# Mutating a nanobody against a Cupriavidus BON domain-containing protein

The target is a BON domain-containing protein from Cupriavidus.

Target sequence: MATQNYFGYVVRGSARPLADALFEASVSVERDGQTVILSGPLGSHRTLERAMAEGIAWGKVWIDMRELGYTDIRGSQRKTGLRTN

Starting nanobody, numbered sequentially rather than by an antibody scheme: QLQLVESGGGLVQPGGSLRLSCEASGFIISRNSMGWYRQAPGKQRELVAFISSKGPTGYADSVKGRFTISRDNAKNTVYLQMNSLRPEDTAIYYCATPRYRGPGSRIYDAYWGKGTPVTVSS

All structures and changes in binding here are predictions, not measurements.

## Trial 1

The starting nanobody, our first template, takes asparagine in place of Ser52, methionine in place of Tyr100 and aspartate in place of Gly104. It is predicted to bind far worse.

In the template, Ser52 rests on target Val61, Tyr100 hydrogen-bonds to target Asp64, and Gly104 has no stable contact. Methionine lacks tyrosine's hydroxyl, which may matter, but the variant cannot be placed reliably enough to tell.

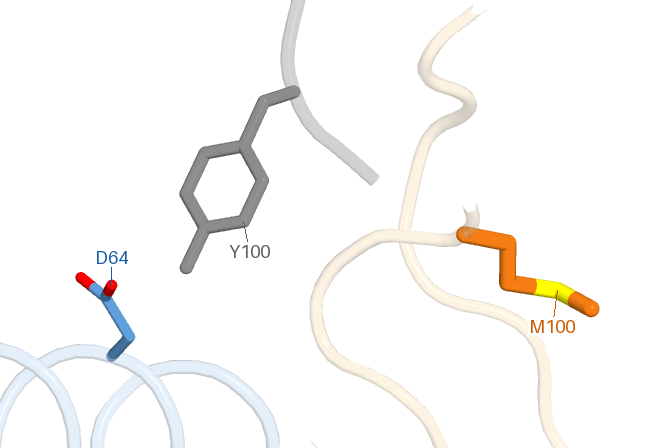
Methionine in place of Tyr100, overlaid on the template's pose near target Asp64, with the old side chain gray, the new one orange and the target blue. Dashes in these pictures mark polar contacts in a single prediction; the text follows the consensus of the predictions, so the two can differ.

## Trial 2

With valine in place of Ile29, leucine in place of Pro98 and aspartate in place of Ile107, computed binding goes down sharply.

The binder's Pro98 and Ile107, both in CDR3, lie against target Met65 and Asp64 respectively, while Ile29 makes no lasting contact. Losing proline could loosen the loop, though there is no dependable model to show it.

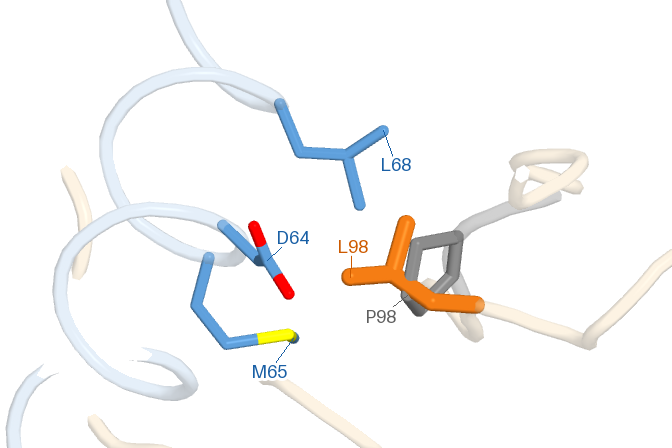
Leucine in place of Pro98, overlaid near target Asp64, Met65 and Leu68.

## Trial 3

Leucine in place of both Ser105 and Arg106 is predicted to impair binding severely.

Of these CDR3 residues, only Arg106 steadily touches the target, at Phe7. Leucine has neither its reach nor its charge, a possible cause, but the new contacts are uncertain.

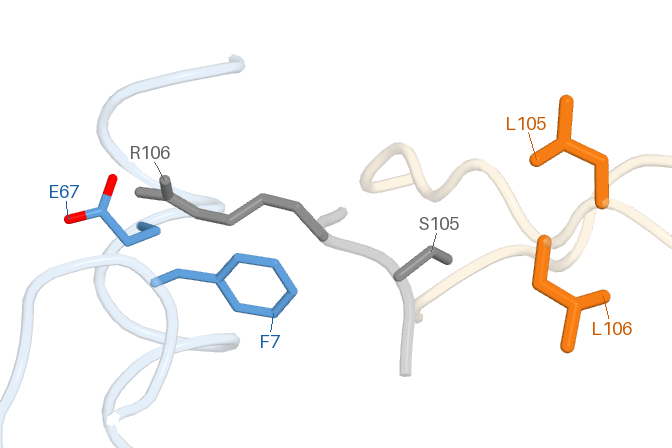
Leucines in place of Ser105 and Arg106, overlaid near target Phe7 and Glu67.

## Trial 4

This trial puts methionine in place of Phe50, alanine in place of Thr57, aspartate in place of Ile107 and glutamate in place of Asp109. The variant is predicted to bind better and becomes the template.

Met50 in CDR2 covers the same hydrophobic helix face as phenylalanine: target Trp58, Val61, Trp62 and Met65. Its flexibility may let the binder settle differently. The pose shifts, with framework Leu47 reaching target Trp62 and framework Lys64 hydrogen-bonding to the backbone of target Leu38. The backbone hydrogen bond to target Trp58 passes from binder position 57 to Pro56.

Asp107 gives up isoleucine's contact with target Asp64, and Glu109 grazes target Arg78 and Lys79. No one mutation can take the credit.

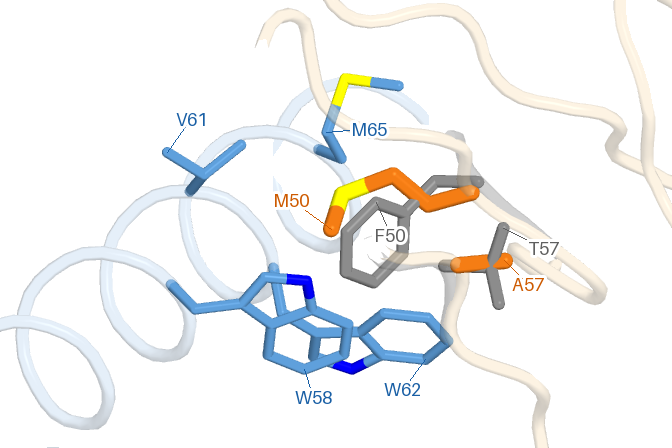
Methionine in place of Phe50 and alanine in place of Thr57, in the new pose beside target Trp58, Val61, Trp62 and Met65.

## Trial 5

Next come serine in place of Pro56, isoleucine in place of Pro98 and serine in place of Gly102. Computed binding goes up, and all three carry forward.

Ser56 keeps proline's contacts with target Leu42 and Trp58 and adds a hydrogen bond to the Leu42 backbone, which proline's side chain cannot make. That plausibly helps, though so might Ile98, a hydrophobic partner for target Met65. The binder's Ser102 has no stable contact.

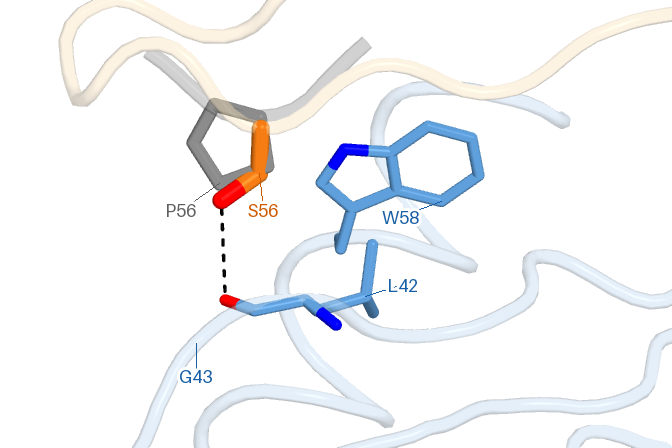
Serine in place of Pro56, with target Leu42, Gly43 and Trp58.

## Trial 6

Phenylalanine in place of Met50, aspartate in place of Ser56, threonine in place of Ala57 and aspartate in place of Glu109 give a variant predicted to bind much worse.

Three mutations restore starting residues, and the fourth removes the hydroxyl that bonds to target Leu42. No trustworthy pose emerges to show which matters.

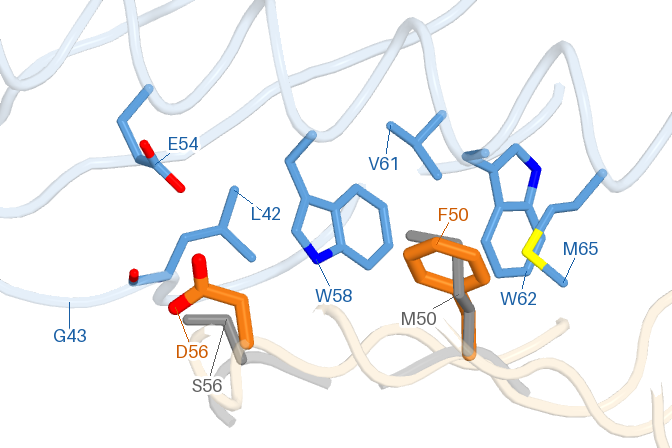
Phenylalanine in place of Met50 and aspartate in place of Ser56, overlaid near target Leu42, Trp58, Val61, Trp62 and Met65.

## Trial 7

The mutations are leucine in place of Ser33, arginine in place of Tyr59, valine in place of Thr97 and phenylalanine in place of Tyr108. Computed binding falls steeply.

Leu33 meets target Met65, Arg59 pairs backbones with target Leu38, and Phe108 extends from target Asp64 to Leu68 and Leu82. However, the binder shifts. Its Ser56 and Lys64 lose hydrogen bonds to target Trp58 and Leu38, and its Lys54 loses a salt bridge to target Glu54. The new packing apparently cannot repay the disturbance.

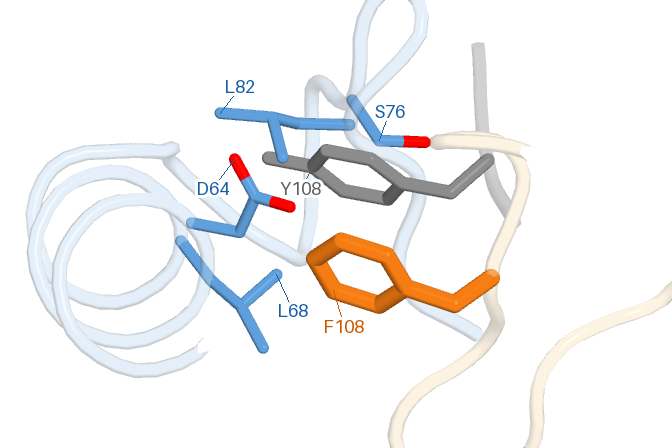
Phenylalanine in place of Tyr108, with target Asp64, Leu68, Ser76 and Leu82.

## Trial 8

Combining phenylalanine in place of Met50 with arginine in place of Tyr100 is predicted to impair binding greatly.

Arginine could in principle pair with target Asp64, but Tyr100 already both leans on and bonds to that residue. With the variant's placement unresolved, this change cannot be separated from the rigid ring at binder position 50.

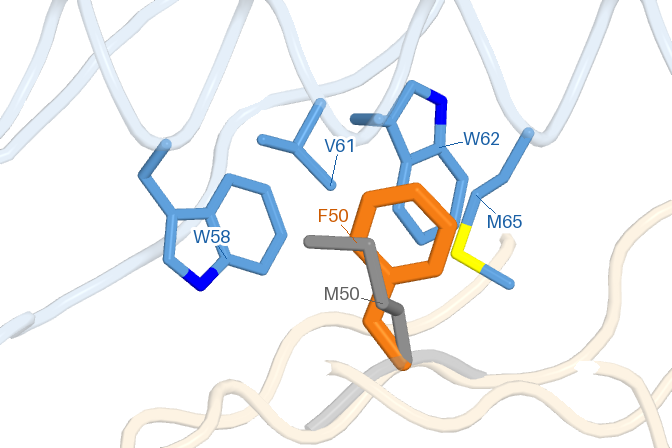
Phenylalanine in place of Met50, overlaid near target Trp58, Val61, Trp62 and Met65.

## Trial 9

The template takes asparagine in place of Tyr59, threonine in place of Ile98, arginine in place of Tyr108 and aspartate in place of Glu109. The result is predicted to bind far worse.

In a shifted pose, Thr98 contacts target Leu68 instead of Met65, and Arg108 leaves target Asp64. Hydrogen bonds from binder Tyr100 to target Asp64 and binder Lys64 to target Leu38 also disappear, suggesting that the damage spreads beyond the mutated sites.

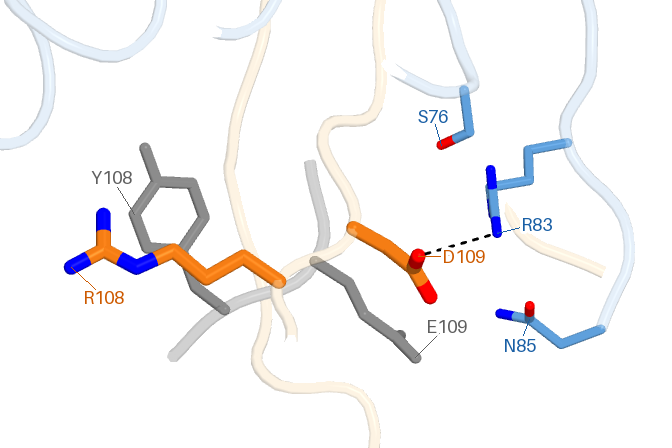
Arginine in place of Tyr108 and aspartate in place of Glu109, in the new pose near target Ser76, Arg83 and Asn85.

## Trial 10

With tyrosine in place of Met34, aspartate in place of Ser56, tryptophan in place of Tyr108 and valine in place of Tyr111, computed binding drops a long way.

The variant has no reliable pose. Likely costs include losing serine's bond to target Leu42 and crowding a larger ring against target Asp64.

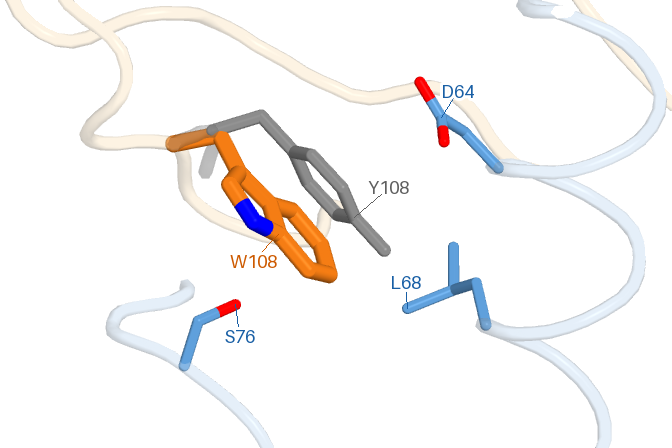
Tryptophan in place of Tyr108, overlaid near target Asp64, Leu68 and Ser76.

## Trial 11

This variant carries isoleucine in place of Ser33, methionine in place of Gly58, and tryptophan in place of both Met50 and Tyr100. It is predicted to bind much worse.

All four positions lie near the target helix, and every replacement is larger. Overpacking is a reasonable guess, although no credible complex is available to check.

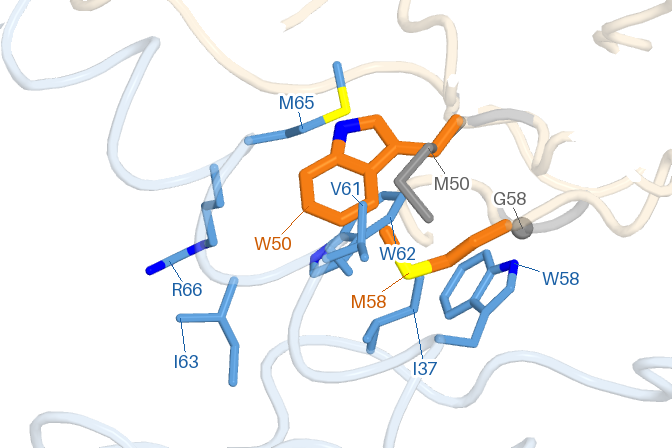
Tryptophan in place of Met50 and methionine in place of Gly58, overlaid near target Ile37, Trp58, Val61, Trp62 and Met65.

## Trial 12

Phenylalanine in place of Met50, threonine in place of Ala57, proline in place of Asp107 and aspartate in place of Glu109 are together predicted to impair binding.

The pose moves, Thr57 regains its backbone bond to target Trp58, and Pro107 touches target Asp64. Meanwhile binder Leu47 leaves target Trp62 and binder Ser56 leaves target Leu42, losses that seem to outweigh the gains.

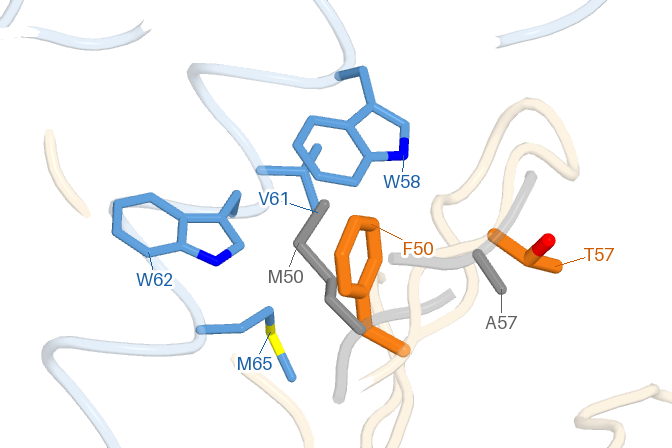
Phenylalanine in place of Met50 and threonine in place of Ala57, with target Trp58, Val61, Trp62 and Met65.

## Trial 13

Valine in place of Met34 and glycine in place of Lys54 are predicted to improve binding, and both join the template.

Val34 in CDR1 only brushes target Met65, as methionine does, and Gly54 gives up the salt bridge to target Glu54. Elsewhere, binder Ile98 and Tyr100 gain packing against target Asp64 and Val61 respectively. Salt bridges carry a desolvation cost, so a closer fit on the helix may be worth more.

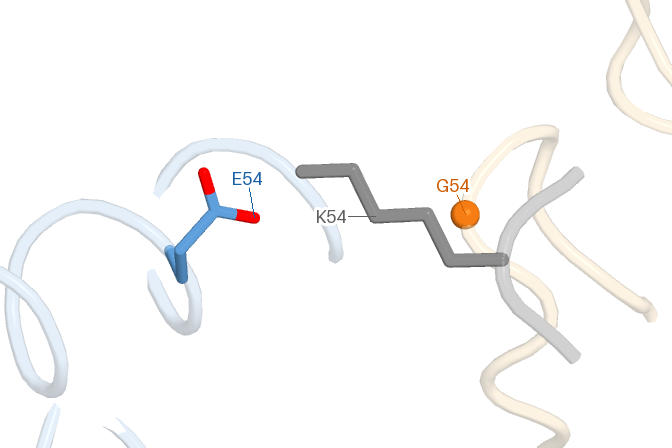
Glycine in place of Lys54, with target Glu54.

## Trial 14

Given valine in place of Tyr100 and phenylalanine in place of Asp107, the nanobody is predicted to bind worse.

Short, nonpolar Val100 loses both the packing against target Val61 and the hydrogen bond to target Asp64. Phe107 merely skims target Gly81 and Leu82, probably offering little in return, and binder Arg106 loses contact with target Phe7.

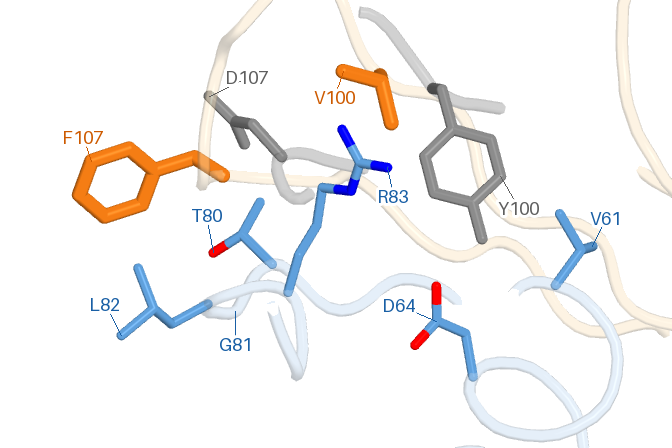
Valine in place of Tyr100 and phenylalanine in place of Asp107, with target Val61, Asp64 and Thr80 through Arg83.

## Trial 15

Here phenylalanine in place of Met50 is paired with aspartate in place of Ser56. Computed binding goes down sharply.

Phe50 touches the same target residues as methionine. Asp56 stays against target Leu42 but loses the hydrogen bond, and a carboxylate may be unwelcome beside a backbone carbonyl. Binder Ile98 and Trp112 also lose contact with target Asp64 and Gly69 respectively. Either mutation, or both, could be responsible.

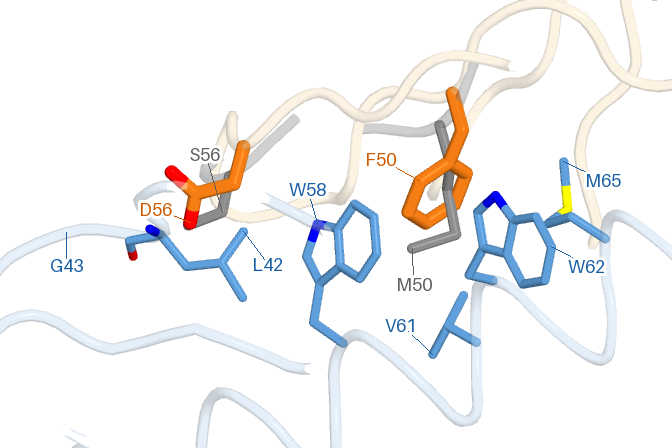
Phenylalanine in place of Met50 and aspartate in place of Ser56, with target Leu42, Trp58, Val61, Trp62 and Met65.

## Trial 16

Threonine in place of Gly58 and asparagine in place of Ile98 are predicted to impair binding heavily.

The binder adopts a different pose, with Asn98 against target Ala57 and Trp58 rather than Asp64 and Met65. A polar amide may suit the old site poorly, or threonine may need room that glycine does not.

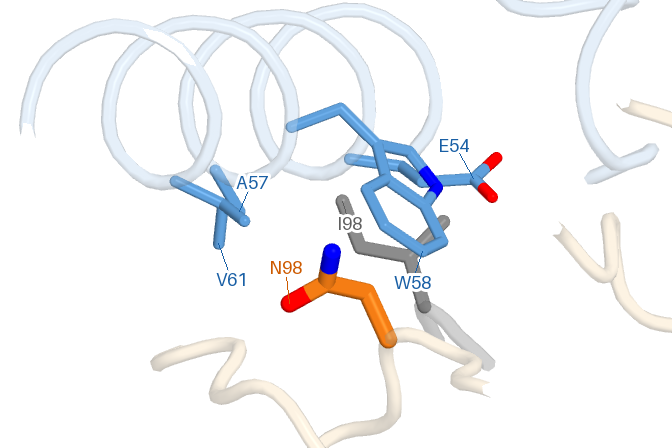
Asparagine in place of Ile98, in the new pose near target Glu54, Ala57, Trp58 and Val61.

## Trial 17

The template takes proline in place of Ser33, phenylalanine in place of Met50, tyrosine in place of Arg101 and asparagine in place of Asp107. Computed binding goes down.

Pro33 sits more firmly on target Val61 and Met65, and Tyr101 grazes target Arg78. But binder Ser56 and Lys64 lose their hydrogen bonds to target Leu42 and Leu38, which may cost more than the packing adds.

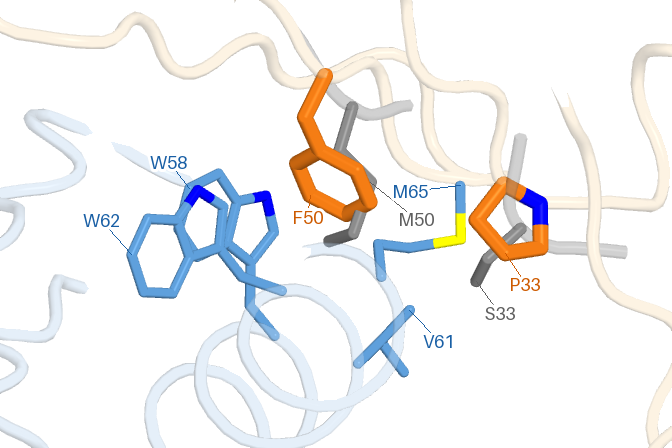
Phenylalanine in place of Met50 and proline in place of Ser33, with target Trp58, Val61, Trp62 and Met65.

## What this target wants from a binder

The best design comes from trial 13 and is predicted to bind far better than the start. It carries Met50, Ala57, Asp107 and Glu109 from trial 4, Ser56, Ile98 and Ser102 from trial 5, and its own Val34 and Gly54.

Final sequence: QLQLVESGGGLVQPGGSLRLSCEASGFIISRNSVGWYRQAPGKQRELVAMISSGGSAGYADSVKGRFTISRDNAKNTVYLQMNSLRPEDTAIYYCATIRYRSPGSRDYEAYWGKGTPVTVSS

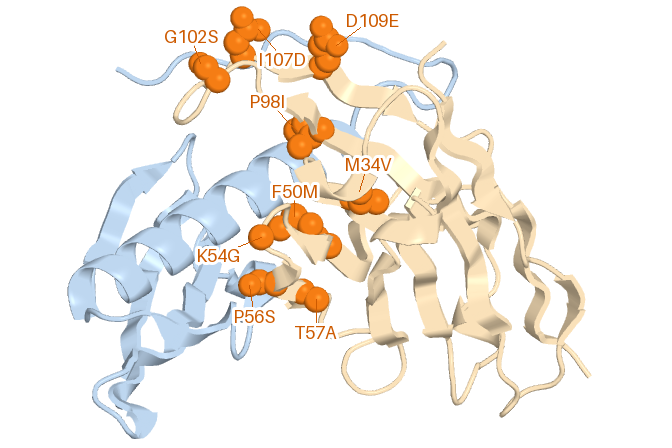
The final complex, with the target pale blue, the binder pale orange and side chains that differ from the start as orange spheres.

The predictions favor hydrophobic cover for the target helix from Trp58 to Gly69, supplied by binder Met50 and Ile98 with framework Tyr37, Leu47 and Trp112. Flexible methionine looks preferable at binder position 50: every variant that puts an aromatic ring there fares worse, though always alongside other mutations.

Around that patch, they favor well-placed polar groups. Small, neutral Ser56 bonds to target Leu42 and Trp58, and framework Lys64 to the backbone of target Leu38. Binder Tyr100 offers a ring to target Val61 and a hydrogen bond to Asp64. In the final model, binder Arg106 also forms a salt bridge with that aspartate and lies against target Tyr6, Phe7 and Leu82.

Although the evidence comes from combined mutations, the predictions argue against aspartate at binder position 56, polar residues at 98, added bulk at 58, and replacing Tyr100, Arg106 or Tyr108. The salt bridge to target Glu54 appears dispensable, whereas extra packing gained at the expense of Ser56's hydrogen bonds does not pay.